A binder for this site on a PARP-type domain-containing protein from Myxococcota faces a mixed chemical problem. The surface is largely helical, and its acidic side chains lie among aliphatic and aromatic ones. Covering nonpolar groups is generally favorable, but taking water away from a charged group is costly unless a polar partner replaces it.

Target sequence: MAHIIEEAKSGRAGCRTCRKPIAKGELRFGEEAENQFAEGGETSYRWHHMACAATSKSAELRATINAHTGPSIPAELMADLERLMAEADAKKPPPFPHADKAPSGRAKCQGCGETIAKGELRVVIERDIERGMTVTKGAGYLHPKCAAAYVEEHGGTHAALTEGLHANTRGLTDQELDLLFSEV

Starting minibinder, 64 residues: GMTLHEETFAAYKQNPDLSPEKRALMRAFLRAYARGEPTAEYERQLFAIPAYREFVERVRREAQ

A model of the two together, with the target as the first chain:
């Protein structure tokens, strides 16, 4: 995968995020197209304004900036991009496992089968979901007190669970973190 | 034996006399360790806390 940052060569290319033209000379992010190609052929790119890429393709843009050897990115633009990427990352679900507060009272604990009440702490794991003859990945929800036993029954360890929760959990207060880790 | 992460988590969970600030320091260490980020400064600060050092030393002796 070889995404790029370059100055736009014409004002005719459209941003795939906002659908508006990218001005000639403006820095733009080129997302390399998948499913290619004959060797020696041109790489096709989906173009984005830098700010648009910061919101819609934050991980890819961050990686491309880190590897970028082309035109200097102005400091003012870089500050805006960092802010936008941080905002976009905050909206994404954290990696599994993590903990949060239940947004509704509808989810049931994978361990005990009981409902996790709205606003209660829960552990969120990745689980296999069987759909007929296929298996897909999805979220599983657990009371903190149920989480270790469930994970150990399904091939994990308490240590790996707690490491993941420390690494991935966001948006809880110190008191909520203390409660979480007292129960896990 | 136990990793320093496991020792610190045990201290966090089992030592209620630690202040909220020391608990936050332990969480910062545990997060950095789990993410593969540098931990040396957190370790230095943690081992400067006598109660933490004594707990970890005891756990290490008991694991012998």
């Amino acid at each position: 995968m070889a995404h790029i940052i370059e100055e736009a060569k014409s004002g005719r290319a459209g941003c795939r995020t906002c659908r508006k033209p990218i001005a000639k000379g403006e820095l733009r992010f080129g997302e390399e197209a998948e499913n290619q190609f004959a060797e020696g052929g041109e790489t096709s790119y989906r173009w984005h304004h830098m700010a648009c890429a910061a919101t819609s393709k934050s991980a890819e843009l961050r990686a491309t900036i880190n590897a970028h050897t082309g035109p200097s990115i102005p400091a003012e633009l870089m500050a805006d991009l960092e802010r936008l990427m941080a905002e976009a990352d905050a909206k994404k679900p954290p990696p599994f496992p993590h903990a949060d507060k239940a947004p509704s009272g509808r989810a049931k604990c994978q361990g005990c089968g009981e409902t996790i009440a709205k606003g209660e702490l829960r552990v969120v794991i990745e689980r296999d979901i069987e759909r007929g003859m296929t298996v897909t990945k999805g979220a599983g929800y657990l009371h903190p007190k149920c989480a270790a036993a469930y994970v150990e029954e399904h091939g994990g360890t308490h240590a790996a669970l707690t490491e993941g929760l420390h690494a991935n959990t966001r948006g809880l207060t110190d008191q909520e973190l203390d409660l979480l880790f007292s129960e896990v | 034996g136990m990793t320093l992460h496991e020792e610190t988590f045990a201290a966090y969970k089992q030592n209620p006399d630690l202040s909220p600030e020391k608990r936050a320091l332990m969480r910062a260490f545990l997060r950095a360790y789990a993410r593969g980020e540098p931990t040396a400064e957190y370790e230095r600060q943690l081992f400067a806390i006598p109660a933490y050092r004594e707990f970890v030393e005891r756990v290490r002796r008991e694991a012998q």

Every statement about binding here is a prediction from scoring a modeled interface, so neither structures nor outcomes are measured.

In the starting design, the binder's first helix presents H5, F9, Y12 and K13 to the target, and its second presents R27, L30, R31, A34 and R35. Together they meet a stretch of the target from T162 to V184. Each mutant is made from the best design so far and compared with it.

## Mutant 1: L30M

L30M, in the binder's second helix, is predicted to boost binding. Both leucine and methionine rest against target H166, and elsewhere binder E6 gains a contact with target A159. Since the partner at position 30 is the same, the unbranched, flexible methionine may simply fit the histidine ring better. The edit is kept.

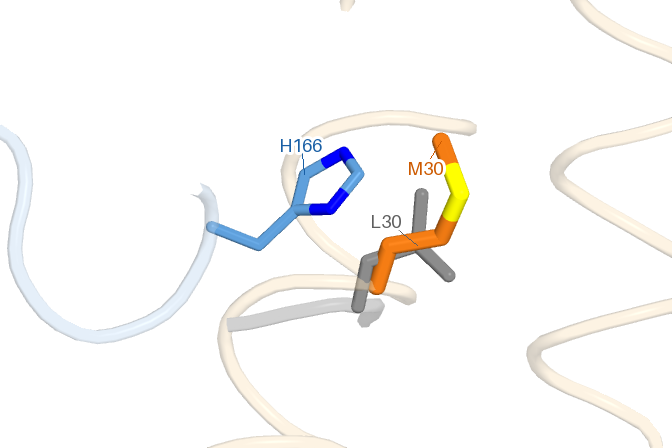
L30M beside target H166, with the old side chain in gray, the new one in orange and the target residue in blue. Only one of the repeated predictions is pictured each time, with dashes for its possible hydrogen bonds; the discussion ignores those that don't recur across predictions.

## Mutant 2: Y12N

With Y12N, in the first helix, predicted binding is greatly reduced. Tyrosine hydrogen-bonds to target D178 and lies against both D178 and F181, whereas the mutant cannot be placed reliably on the target. Asparagine can form hydrogen bonds too, but probably lacks the reach and broad ring needed here. Y12 stays.

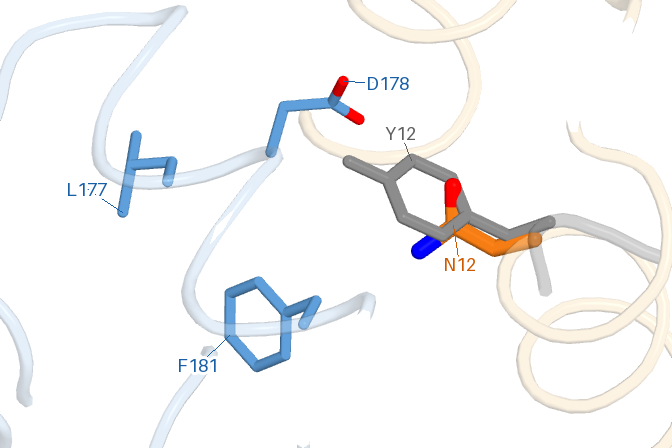
Y12N overlaid on the earlier design's pose, with target L177, D178 and F181.

## Mutant 3: R27G

R27G, in the second helix, is computed to be highly unfavorable. Arginine forms salt bridges with target D174 and D178 and touches L177; with glycine, the model finds no dependable arrangement of the complex. Removing the side chain forfeits those interactions, and glycine's flexibility may also destabilize the helix. R27 is retained.

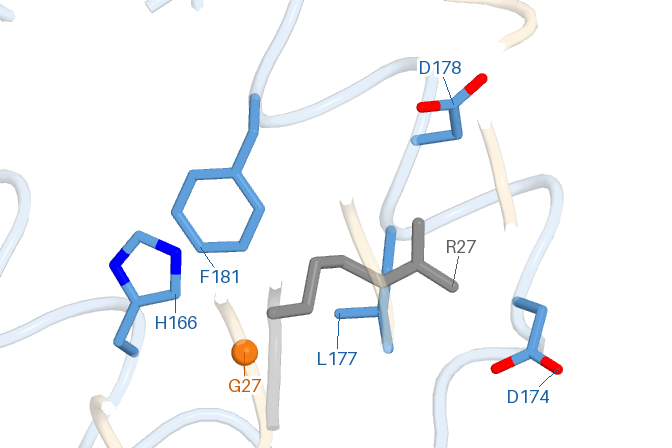
R27G overlaid on the earlier design's pose, with target H166, D174, L177, D178 and F181.

## Mutant 4: H5F

Predicted binding is improved by H5F, in the first helix. Histidine contacts only target E163, while phenylalanine spreads across T162, E163 and H166. The larger, less polar ring seems to cover this helical face well enough to offset losses elsewhere: binder E6 leaves target A159, binder F9 leaves target H166, and binder R31 loses a hydrogen bond to the H166 backbone. H5F is carried forward with L30M.

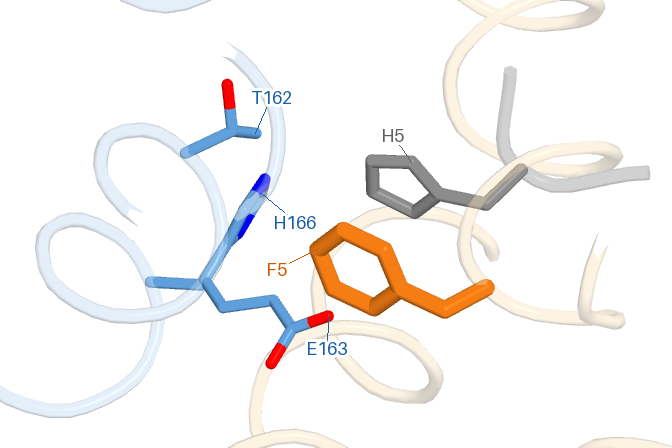
H5F with target T162, E163 and H166.

## Mutant 5: R23Y

The R23Y mutant is far inferior by the score. From the second helix, arginine makes a salt bridge with target D178 and a hydrogen bond to target S182. The tyrosine version yields no trustworthy binding geometry. A neutral, rigid ring cannot replace the charge pairing, which likely explains the loss, and R23 remains.

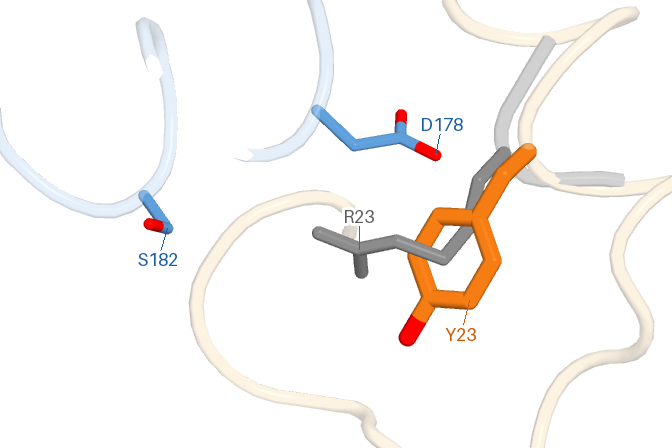
R23Y with target D178 and S182.

## Mutant 6: Y12L

Y12L is predicted to diminish binding sharply. Leucine keeps no lasting contact with the target, giving up tyrosine's interactions with D178 and F181, although binder R27 gains some packing against target D174. Taken with Y12N, this suggests that neither polarity nor hydrophobicity alone suffices at position 12. Tyrosine, which offers both in one long side chain, stays.

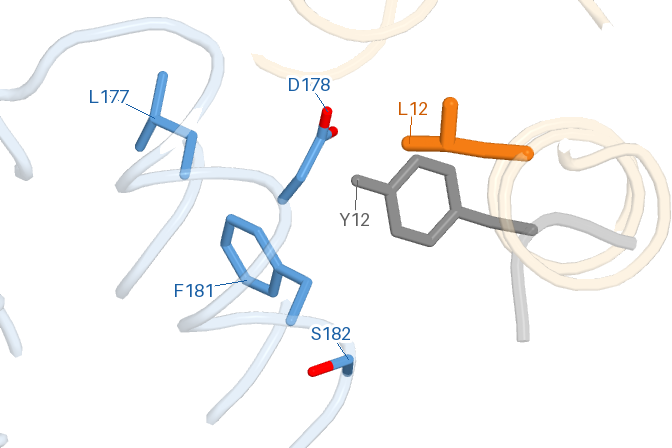
Y12L with target L177, D178, F181 and S182.

## Mutant 7: R35W

R35W, in the second helix, is computed to be strongly unfavorable. Both residues touch target A167 and hydrogen-bond to its backbone, so the contacts do not explain the difference. Losing a positive charge near an acidic surface is one possible cause. The edit is dropped.

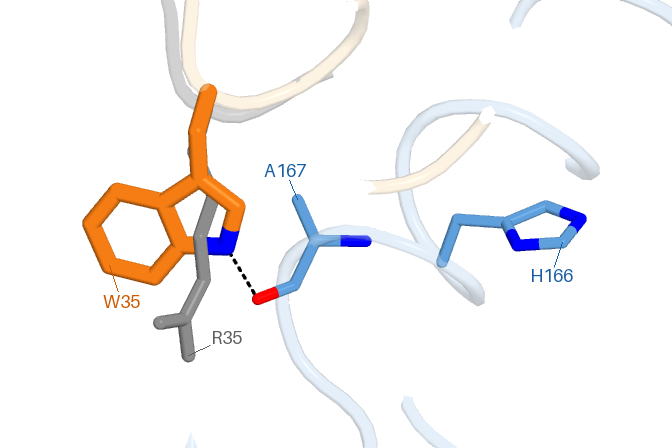
R35W with target H166 and A167.

## Mutant 8: M30S

With M30S, predicted binding is much reduced. Serine still reaches target H166, but binder Y12 loses its packing against target D178. Leucine, methionine and serine all touch the same histidine, so the quality of that contact probably matters, and a small polar side chain would cover less of the ring. M30 is retained.

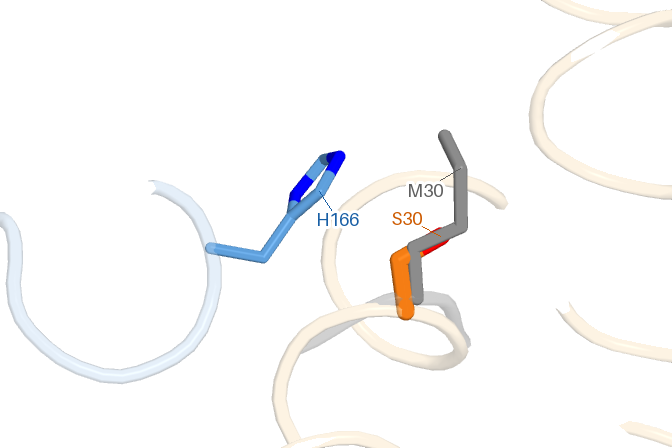
M30S beside target H166.

## Mutant 9: E37M

E37M, in a binder loop, is inferior by the score. Glutamate only grazes target R62 and N66, outside the main site, and methionine has no persistent partner. Opposite charges attract even without close contact, so the edit may remove a weak pull toward target R62. E37 stays.

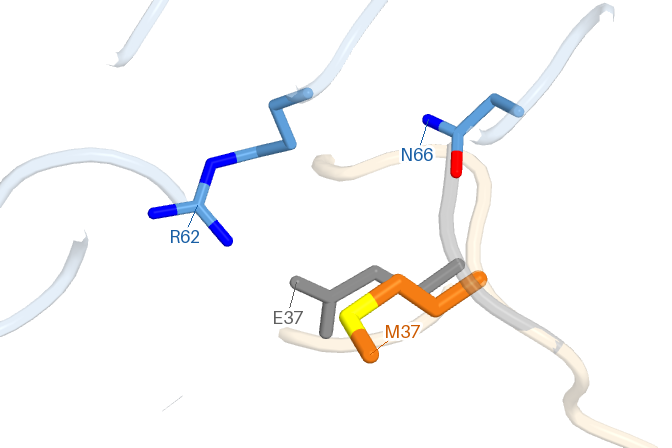
E37M with target R62 and N66.

## Mutant 10: E6H

E6H, in the first helix, is predicted to diminish binding. Glutamate's marginal contact with target A159 disappears, and histidine finds no stable replacement. Elsewhere, binder R27 gains packing against target D174 while binder Y12 loses it against target D178. These small shifts give no clear cause, and the edit is set aside.

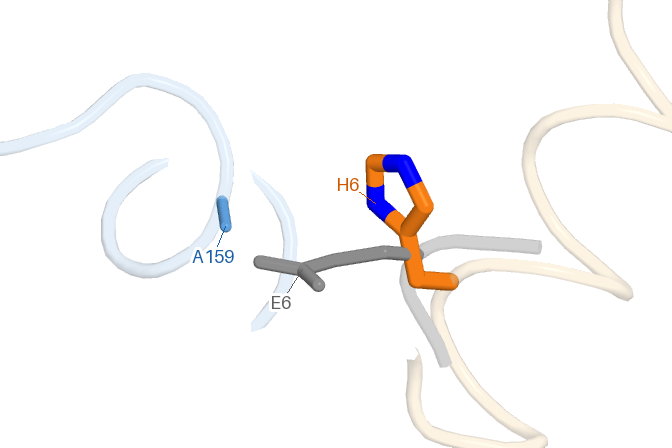
E6H beside target A159.

## Mutant 11: A11F

A11F, also in the first helix, is computed to be favorable. Neither residue contacts the target consistently, and the only interface change is that binder Y12 loses packing against target D178. The benefit may therefore be indirect, perhaps from better packing within the binder, though the contacts do not establish this. A11F joins H5F/L30M in the best design so far.

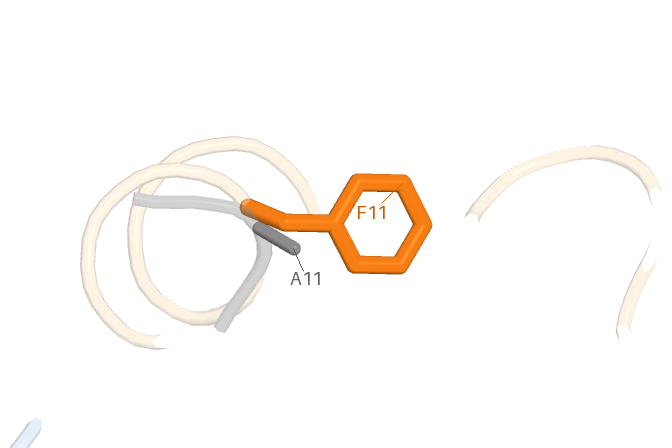
A11F, with no target residue near enough to be drawn.

## Mutant 12: F9D

The F9D mutant is superior by the score. Phenylalanine, in the first helix, lies against target T162 and F181, whereas aspartate only skims target H158 and T162. Lost packing does not account for a gain. Aspartate might interact favorably with H158, or suit a partly exposed position better than a hydrophobic ring does. The edit is kept, and it shows that a residue in contact with the target can still be replaceable.

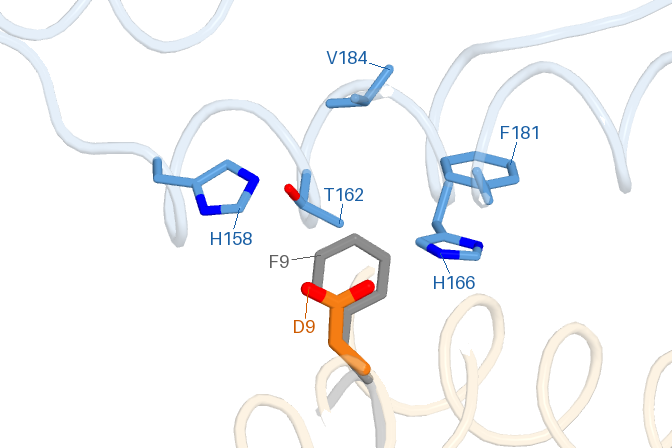
F9D with target H158, T162, H166, F181 and V184.

## Mutant 13: R27Y

Predicted binding is severely reduced by R27Y. Arginine pairs with target D174 and D178 while lying along H166 and L177; tyrosine touches H166 and F181 and makes no salt bridge. Hydrogen bonds also vanish from binder Y12, R23 and R31 to target D178, S182 and the T169 backbone, respectively. New contacts from binder D9 and K13 to target H158 apparently cannot repay the damage to this polar network. R27 remains.

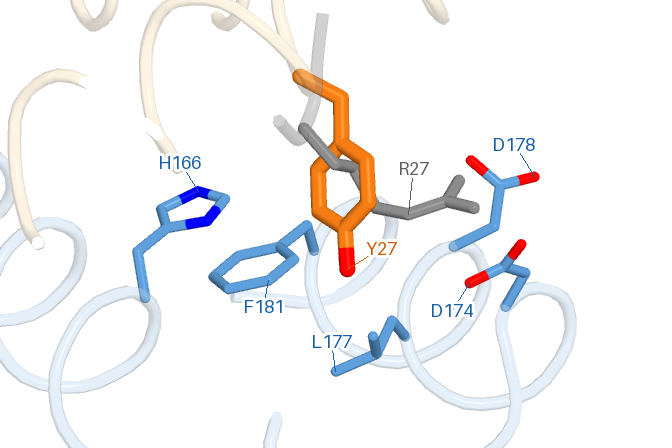
R27Y with target H166, D174, L177, D178 and F181.

## Mutant 14: R27F

R27F is computed to be unfavorable, though less so than tyrosine or glycine at this position. Phenylalanine nestles against target H166, L177, D178 and F181, and binder Y12 and R23 gain contacts with D178. However, the salt bridges from position 27 are gone, as are hydrogen bonds from binder K13, R23 and R31. Broader packing may soften the loss, but all three replacements point to a preference for positive charge beside the target's aspartates. Arginine is retained.

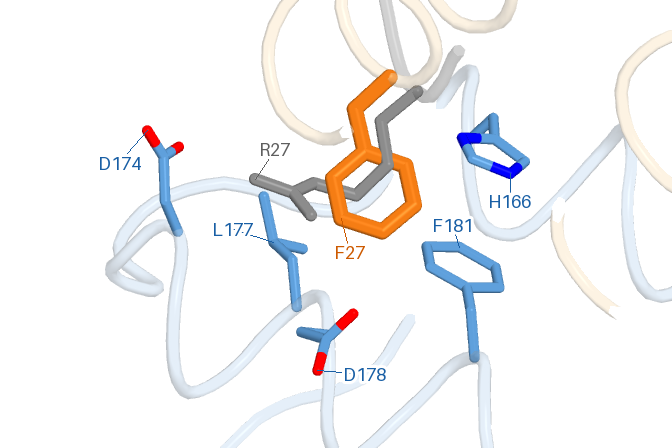
R27F with target H166, D174, L177, D178 and F181.

## Mutant 15: K13T

K13T, in the first helix, is predicted to diminish binding. Lysine hydrogen-bonds to the backbone of target F181 and V184, at the end of the target chain. Threonine holds no contact there, probably because it is too short, and binder R23 also loses its hydrogen bond to target S182. K13 stays.

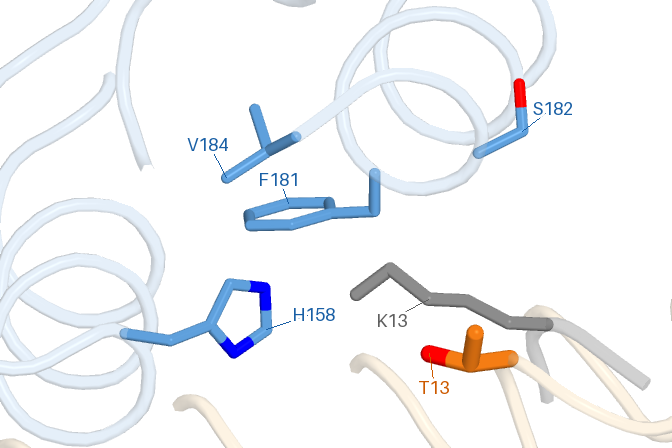
K13T with target H158, F181, S182 and V184.

## Mutant 16: A34R

A34R, in the second helix, is far inferior by the score. Arginine preserves alanine's contacts with target E163 and A167 and adds a salt bridge to E163, while binder R23 and R27 gain some packing. Yet binder F5 leaves target T162, and hydrogen bonds from binder K13 to the target V184 backbone and from binder R23 to target S182 are lost. The bulky side chain plausibly shifts the binder where alanine allows a close approach, costing more than the new charge pair returns. The edit is not kept.

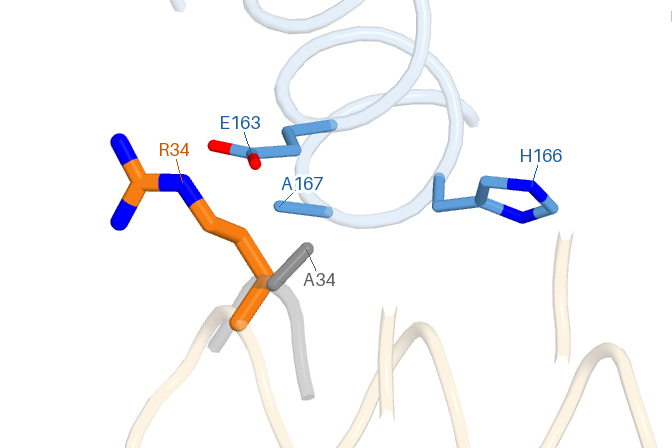
A34R with target E163, H166 and A167.

## The final design and the target's preferences

The best design overall carries H5F/F9D/A11F/L30M. Its predicted binding is greatly improved over the start, and its interface is modeled with confidence.

Final sequence: GMTLFEETDAFYKQNPDLSPEKRALMRAFMRAYARGEPTAEYERQLFAIPAYREFVERVRREAQ

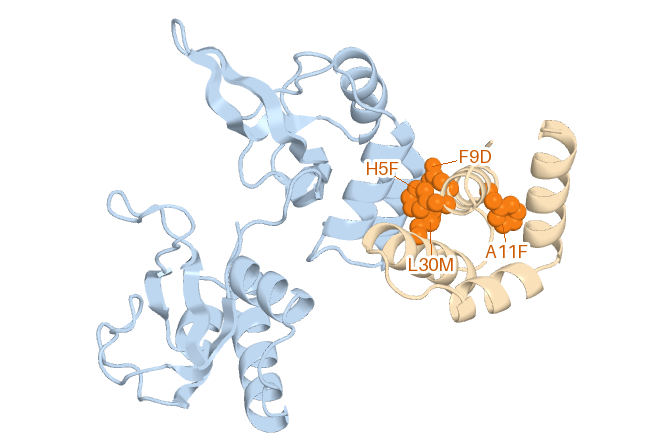
The final complex, with the target in pale blue, the binder in pale orange and the side chains that differ from the start as orange spheres.

The predictions favor a binder that meets the target's acidic patch with long polar side chains. Binder R27 pairs with target D174 and D178, R23 engages D178 and S182, and Y12 hydrogen-bonds to D178 while resting on F181. Binder K13 extends this network to the backbone at the target's end. Every replacement tried at these positions lowers predicted binding.

Around target T162, E163, H166 and A167, the predictions favor nonpolar side chains of suitable size: phenylalanine at binder position 5, methionine at 30 and a small alanine at 34. Binder R31 and R35 add hydrogen bonds to the neighboring target backbone, although R31 itself is untested. Away from the close contacts, the preferred binder residues are E6, D9, F11 and E37, for less certain reasons.

The edits to avoid, by these predictions, are those that remove the charge at binder positions 23, 27 or 35, shorten the side chains at 12, 13 or 30, or put a residue as bulky as arginine at 34. An added contact is best judged together with its effect on the rest of the interface.